Engineer: Which surface of the target, a DUF6036 domain-containing protein from Bacteria candidate phyla, does this 63-residue minibinder cover?

Target: MNKDLKEFLKSFNAQKVEYMIVGGIAVAYYGYPRYTGDIDVWVKKSRENANKIISAINNFGYAGLDLSIEELIKDNMVFQLGVEPNRIDMITDVDGLTYDEAEKNKKEVLIEDVETYMISLADLKKNKKASGRHKDLEDIENLP

Starting binder: MRRRGPHILIVQDITLEEAERIVEKSKERGFEILKVQVYPKPGTDLVTLKLTFIPLTEEAAAQ

Predicted structure:
Amino acid sequence: MNKDLKEFLKSFNAQKVEYMIVGGIAVAYYGYPRYTGDIDVWVKKSRENANKIISAINNFGYAGLDLSIEELIKDNMVFQLGVEPNRIDMITDVDGLTYDEAEKNKKEVLIEDVETYMISLADLKKNKKASGRHKDLEDIENLP
Amino acid sequence: MRRRGPHILIVQDITLEEAERIVEKSKERGFEILKVQVYPKPGTDLVTLKLTFIPLTEEAAAQ
């Protein structure tokens, strides 16, 4: 995990942002270790959490990002911060699950000494099955 | 039915030329550009790009 990603997650944790790691990093965690260029962070849609996200991003980098609470609580949003290899994607929804359902099963894990919250294996499989792309179905085959 | 909403790309500390290339590349990929915002960083020649767009295919979600 690079320095910028570590500082991003530390800032989220310091502001007590409600989030879960999903996507490729979660697949690598449960399946086989591999390099990914991006991190996918599923964030809870609430005004309280949106305020925490904005605070965390301001403390992490710049006050000039012009993110709004209204943007952060909308359904099906993707916020792409940066470009590869250090791109961070914040997403407000995933297929097949609600945040509240997945939150009950979330895992607290250490990734390179950074405390993070991660989607459970069972919920990751639900998400990949609901998405149904060829890549997602391949991911399921590599999961225990 | 798959859900869909706008994506917001934020890229910090790039030159204006780099920001223009990102916008042009997005147009070349067929993305529907909704809004382009460019914020100068005082005291530098760098900018922050905030690009709001609709991806036309699922390729943009490839991680």

Analyst: Mainly the target strand from Met77 to Leu81, which pairs with the binder's first strand, plus a neighbouring patch holding Tyr62, Leu65, Asp66 and Glu71. All structures and binding outcomes here are predicted from models, not measured.

Engineer: Take I8T+K50R. Binder Ile8 packs against target Glu71, Met77 and Phe79, and Lys50 forms salt bridges to target Asp66 and Glu71. What is the effect?

Analyst: Predicted binding suffers, and no reliable pose emerges. Threonine may offer too little nonpolar surface, or arginine may fit poorly.

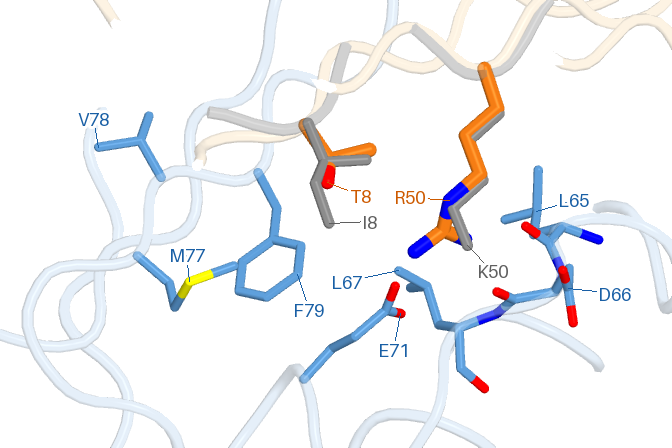
I8T+K50R on the parent's pose near target Asp66, Glu71, Met77 and Phe79, with old side chains gray, new ones orange and target residues blue. Dashes in these pictures mark polar contacts in a single prediction; a bond that most other predictions lack is treated as absent in the text.

Engineer: I8M+D13T+E58I changes Ile8, along with Asp13, which has no steady contact, and Glu58, which rests on target Arg133. What happens to complex formation?

Analyst: It is predicted to be disfavoured. The placement is again uncertain, so contacts cannot explain why.

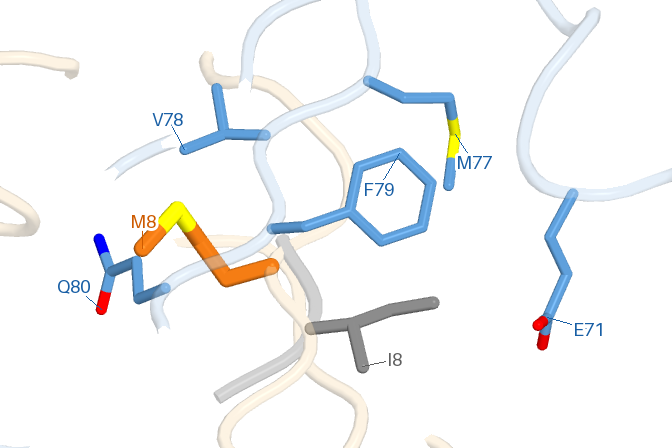
I8M on the parent's pose, beside target Glu71, Met77 and Phe79.

Engineer: Binder Pro6 touches target Met77, and Gln12 touches target Tyr62 and Leu65. Does P6V+Q12A compromise recognition?

Analyst: No, predicted recognition improves, and this becomes the parent. Val6 keeps Met77 and adds a backbone hydrogen bond to target Val78. Unlike proline, valine has a backbone NH, which plausibly extends strand pairing. Ala12 keeps only Tyr62, and binder His7 loses its hydrogen bond to target Gln80.

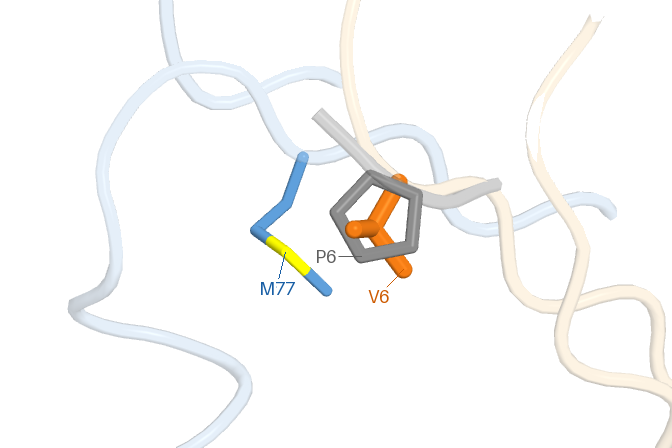
P6V beside target Met77.

Engineer: Binder His7 lies on target Val78, while Lys50 bonds to target Glu71 and the Asp66 backbone. Is H7I+K50V better, worse or a tie?

Analyst: Worse, in the prediction. Ile7 reaches target Gln80 too, but Val50 only grazes target Leu65, and binder Tyr39 loses its hydrogen bond to Asp66. Those polar losses probably outweigh the added packing.

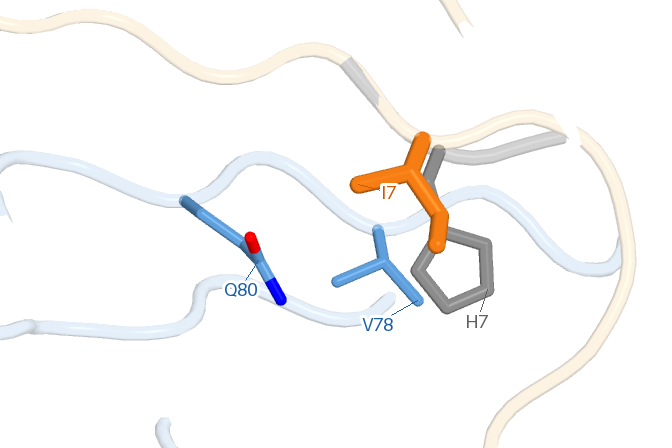
H7I beside target Val78 and Gln80.

Engineer: H7Y+I8F replaces that histidine and the isoleucine against target Glu71, Met77 and Phe79. How does binding respond?

Analyst: Unfavourably, by prediction. Both rings keep their predecessors' partners, so the contacts leave the decline unexplained.

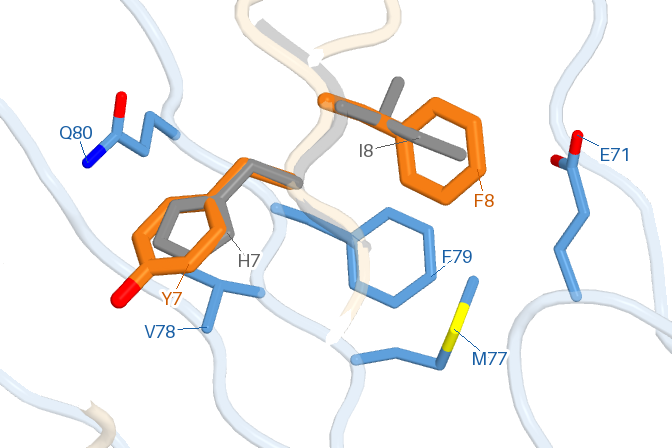
H7Y+I8F near target Glu71, Met77, Val78 and Phe79.

Engineer: Binder Met1 makes a backbone hydrogen bond to target Asn127, and Ile10 packs on target Tyr62, Leu65 and Leu81. What do you predict for M1Y+I10T?

Analyst: Complex formation is predicted to be less favoured. Tyr1 settles against target Asp40, Ile91 and Val94. Thr10 preserves strand pairing but loses Tyr62 and Leu81, suggesting that this hydrophobic patch needs a larger nonpolar side chain.

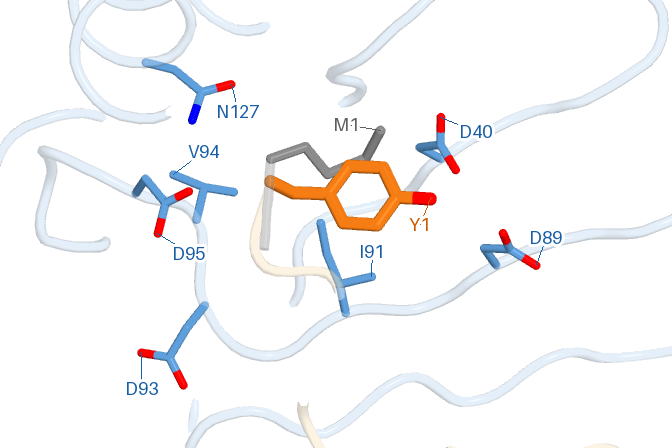
M1Y near target Asp40, Ile91, Val94 and Asn127.

Engineer: Binder His7 touches target Val78, and Ser26, in the first helix, has no lasting contact. Does H7R+S26Y compromise recognition?

Analyst: No, it is predicted to improve, and both mutations carry forward. Arg7 and Tyr26 each hydrogen-bond to target Gln80, and binder Arg29 gains a salt bridge to target Glu84, although Val6 loses its backbone bond to Val78. Longer polar side chains seem to reach Gln80 well, but neither can take sole credit.

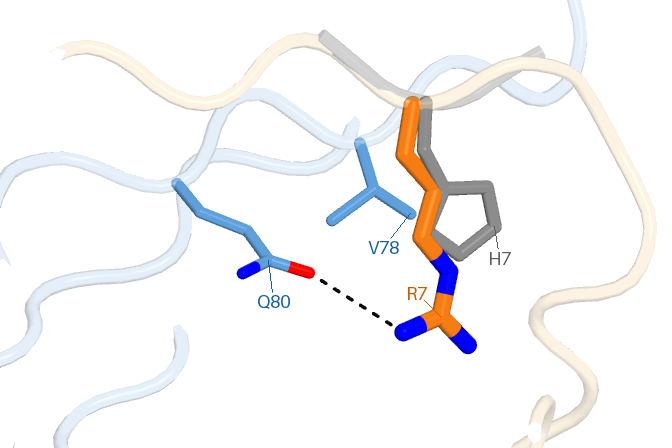
H7R beside target Val78 and Gln80.

Engineer: Binder Ala12 touches target Tyr62, and Arg29 pairs with target Glu84 while sitting near the like charge of target Arg87. How would you tag A12Q+R29K?

Analyst: A predicted tie, so the parent stays. Gln12 bonds to the target Gly61 backbone and Val6 regains its backbone bond, while Lys29 has no steady contact. Gains and losses may cancel.

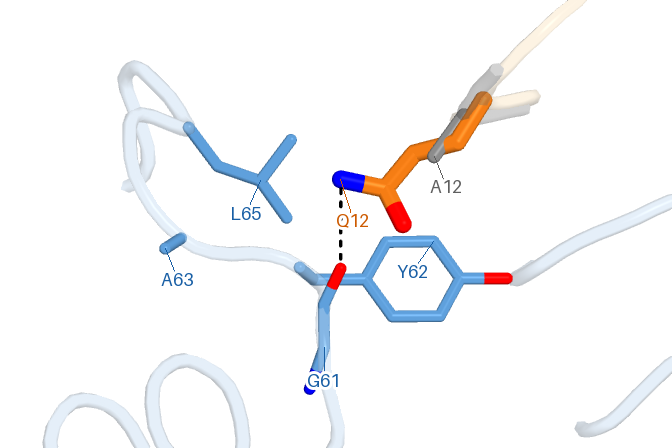
A12Q near target Gly61 and Tyr62.

Engineer: Consider R3H+A12E+F53M. Binder Arg3 bridges to target Asp40 and Asp89 near Arg87, Ala12 touches target Tyr62, and Phe53 brushes target Gln80. What is the effect?

Analyst: Predicted binding improves, making this the parent. His3 and Met53 have no steady contacts, and Glu12 keeps Tyr62. Binder Val6 pairs with target Val78 again and Arg7 packs on Gln80, though now near Arg87. Binder Met1 loses contacts and Arg29 its salt bridge. Better seating of the strand may explain the gain.

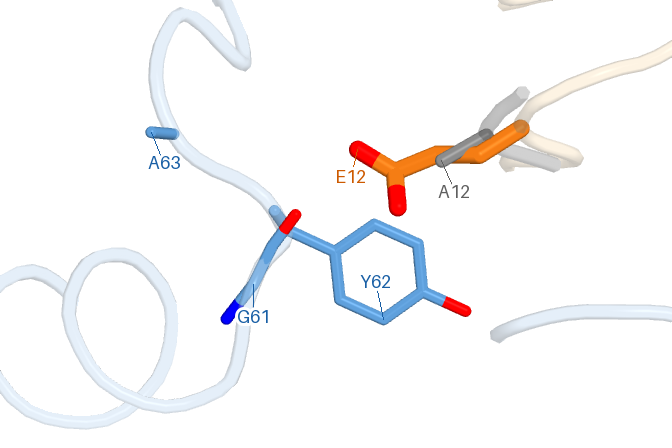
A12E near target Gly61, Tyr62 and Ala63.

Engineer: Binder Ile8 packs on target Glu71, Met77 and Phe79, Glu12 on target Tyr62, and Lys25 on nothing consistently. How does I8Y+E12I+K25Y affect complex formation?

Analyst: It is predicted to be strongly disfavoured. Tyr8 adds a hydrogen bond to Glu71, Ile12 keeps Tyr62, and Tyr25 stays unengaged. Binder Tyr39 loses target Asp66, however, perhaps because the bulky ring at position 8 disturbs its surroundings.

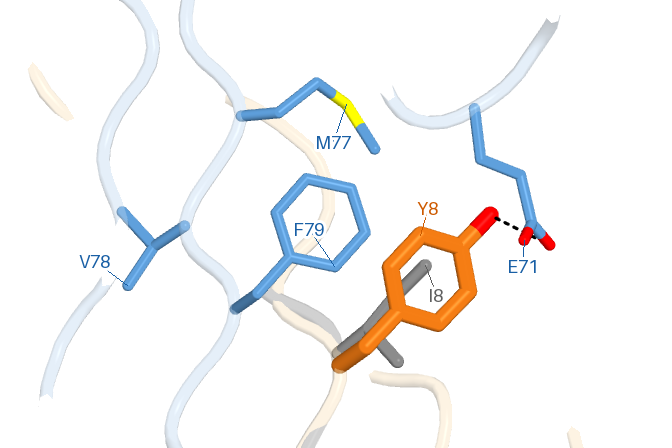
I8Y among target Glu71, Met77 and Phe79.

Engineer: Binder Glu12 rests on target Tyr62, and Thr48 skims target Leu65. Does E12F+T48L compromise recognition?

Analyst: Yes, according to the prediction. Phe12 keeps Tyr62, Leu48 packs on both residues, and binder Arg29 regains target Glu84. These added contacts do not account for the setback.

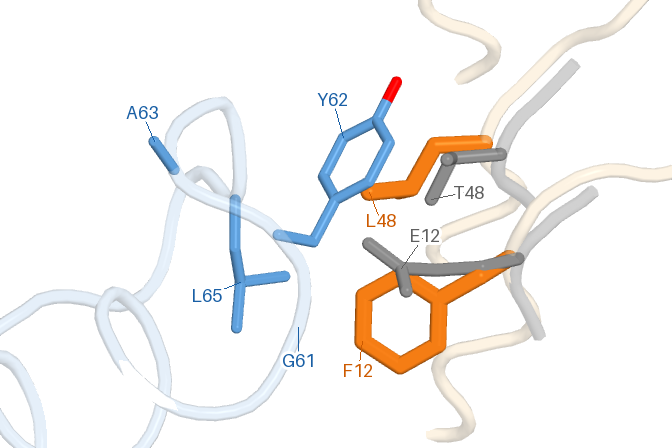
E12F+T48L near target Tyr62 and Leu65.

Engineer: I8A+V11L alters the isoleucine on target Glu71, Met77 and Phe79 and the valine on target Gly82. Better, worse or tie?

Analyst: Predicted worse. Ala8 keeps its backbone bonds but packs only on Phe79. Leu11 adds target Val83 and binder Glu58 bridges to target Arg133, apparently too little to offset the lost packing.

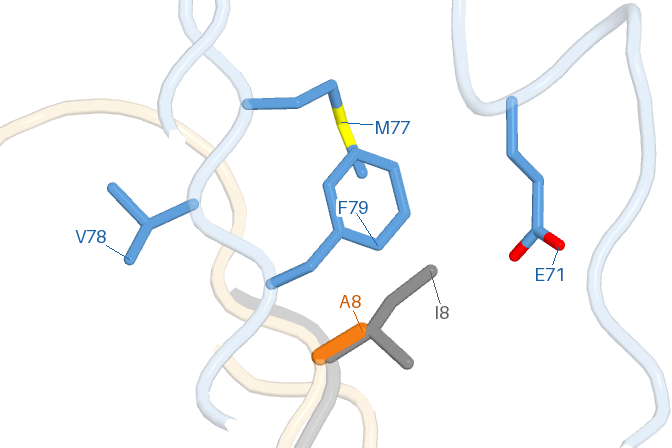
I8A near target Glu71, Met77 and Phe79.

Engineer: Binder Glu12 touches target Tyr62, and Tyr39 both packs on and hydrogen-bonds to target Asp66. How would you characterise E12D+Y39F?

Analyst: Neutral: predicted binding is about the same, and the parent stays. Asp12 keeps Tyr62, and Phe39 keeps the packing without the hydrogen bond, so the hydroxyl seems dispensable.

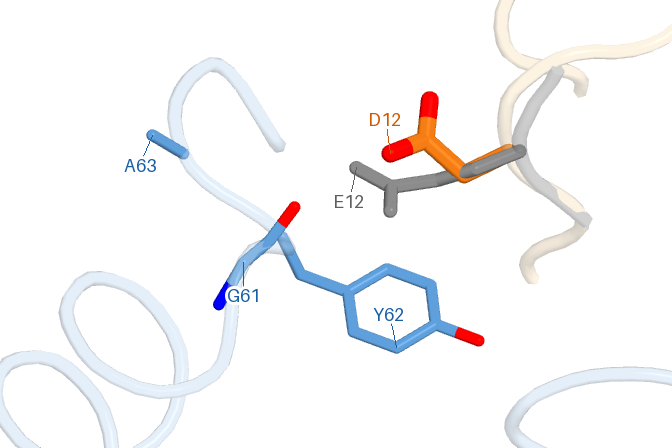
E12D near target Gly61, Tyr62 and Ala63.

Engineer: E12P+T48V replaces the glutamate on target Tyr62 and the threonine just touching target Leu65. What follows for complex formation?

Analyst: It is predicted to be heavily disfavoured. Pro12 keeps Tyr62, Val48 packs on Leu65, and binder Arg29 regains target Glu84, but Arg7 loses target Gln80. Proline's constrained backbone may distort the binding strand.

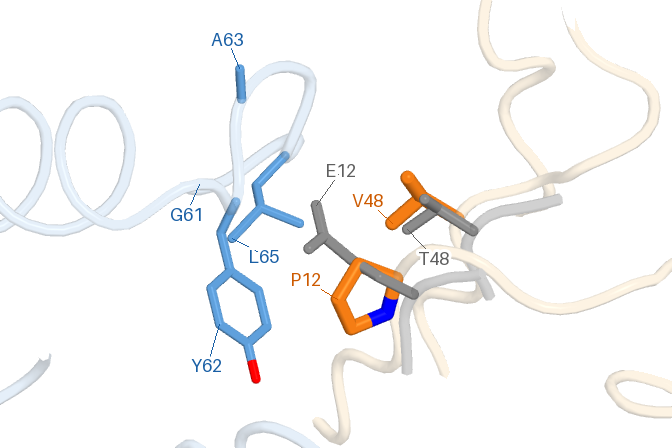
E12P+T48V near target Tyr62 and Leu65.

Engineer: Binder Leu9 packs on target Gln80, Glu12 on Tyr62, and Tyr39 holds Asp66. Does L9K+E12P+Y39D compromise recognition?

Analyst: Yes, predicted recognition is compromised, and the pose shifts. Lys9 bonds to the target Gly82 backbone but approaches target Arg87. Pro12 keeps Tyr62, Asp39 leaves Asp66, and binder Arg7 loses its Gln80 hydrogen bond. Charge repulsion and the proline could both contribute.

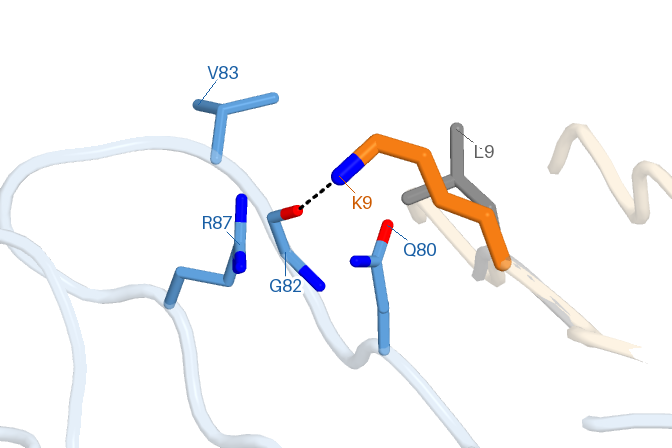
L9K near target Gln80, Gly82 and Arg87.

Engineer: Binder Gly5 grazes target Asn76, and Glu12 lies against target Tyr62. Which tag fits G5T+E12Y?

Analyst: Worse, as modelled. Thr5 packs on target Asn76, Met77 and Val78, and Tyr12 adds Leu65. Contacts give no explanation, though glycine's flexibility might matter in this loop.

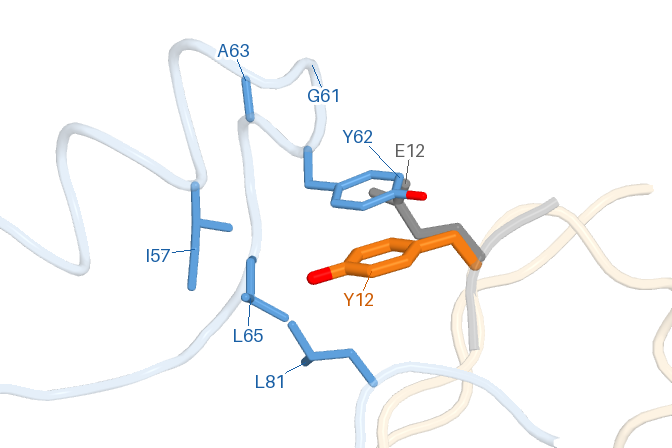
E12Y near target Tyr62 and Leu65.

Engineer: Binder Arg7 holds target Val78 and Gln80, it and Arg29 lie near target Arg87, and Lys50 engages target Asp66 and Glu71. What does R7D+R29Q+K50D do?

Analyst: Predicted binding suffers badly, with no trustworthy pose. Asp50 would face an acidic patch, and Asp7 may be too short to reach Gln80.

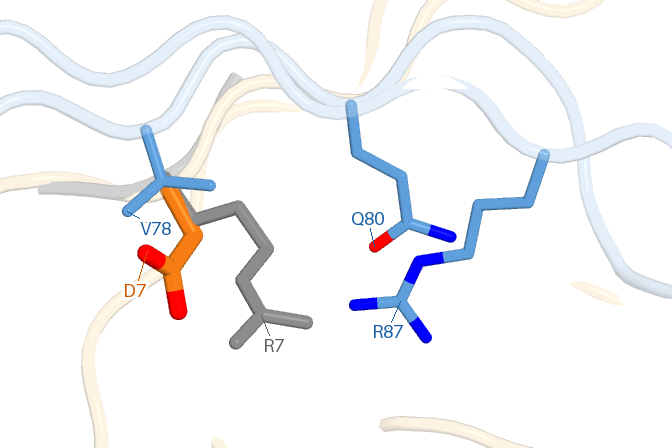
R7D on the parent's pose, near target Val78, Gln80 and Arg87.

Engineer: G5L+K50A changes the glycine beside target Asn76 and the lysine bonded to target Asp66 and Glu71. What is expected for complex formation?

Analyst: It is predicted to be strongly disfavoured, and the binder adopts a different pose. Leu5 packs on target Val78, while Ala50 scarcely reaches target Leu65. Losing the lysine probably removes an anchor, although Leu5 may contribute.

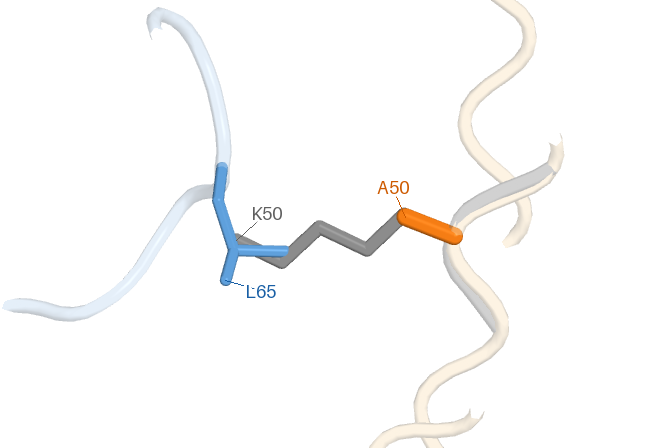
K50A near target Leu65, with the old binder laid onto the new pose.

Engineer: Binder Arg2 forms a salt bridge with target Asp95. Does R2Y compromise recognition?

Analyst: No, predicted recognition improves, and this mutant becomes the parent. Tyr2 packs on target Arg133, binder Met1 gains target Val22 and Asp40, and His3 gains target Val78. Lys50 loses its packing on Asp66. This lone mutation earns the credit, probably because a neutral ring suits Arg133 and lets the N-terminus settle.

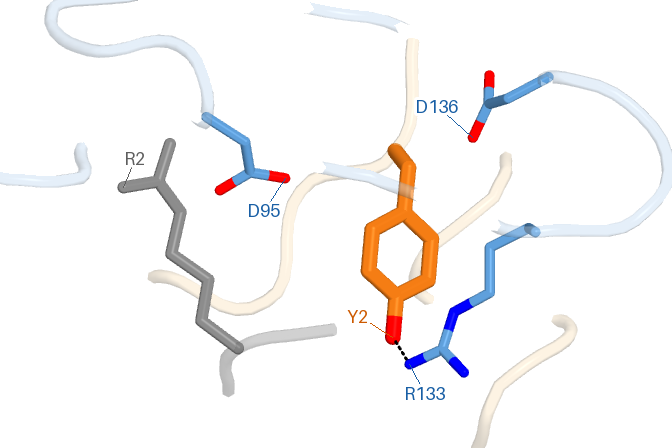
R2Y near target Asp95 and Arg133, with the old binder laid onto the new pose.

Engineer: Which design is best overall?

Analyst: That one, carrying R2Y+R3H+P6V+H7R+Q12E+S26Y+F53M. It is predicted to bind far better than the starting design, with a confidently modelled interface.

Final binder: MYHRGVRILIVEDITLEEAERIVEKYKERGFEILKVQVYPKPGTDLVTLKLTMIPLTEEAAAQ

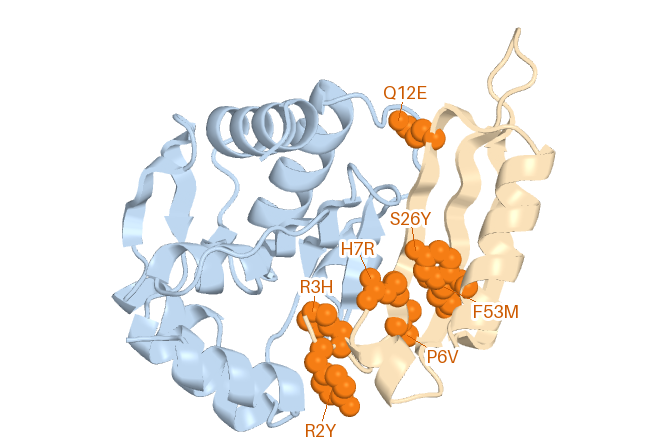
The final complex, with the target pale blue, the binder pale orange and side chains that differ from the start as orange spheres.

Engineer: What does this target want from a binder?

Analyst: The predictions favour a strand whose positions 6, 8 and 10 pair with the target backbone from Asn76 to Gly82. They favour valine at 6 and isoleucine at 8 and 10, covering target Met77, Phe79, Tyr62, Leu65 and Leu81. Binder Arg7 and Tyr26 supply hydrogen bonds to target Gln80, and Arg7 also bridges to target Asp89 in the final model.

Beside the strand, they favour lysine at 50 for target Glu71 and the Asp66 backbone, an aromatic ring at 39 against Asp66, and tyrosine at 2 against Arg133. Position 12 accepts alanine or modest polar and acidic side chains.

They argue against replacing binder Ile8, Ile10, Lys50 or Gly5, and against proline or large hydrophobic residues at 12, though each of those changes comes with other mutations. Extra contacts alone do not ensure better predicted binding.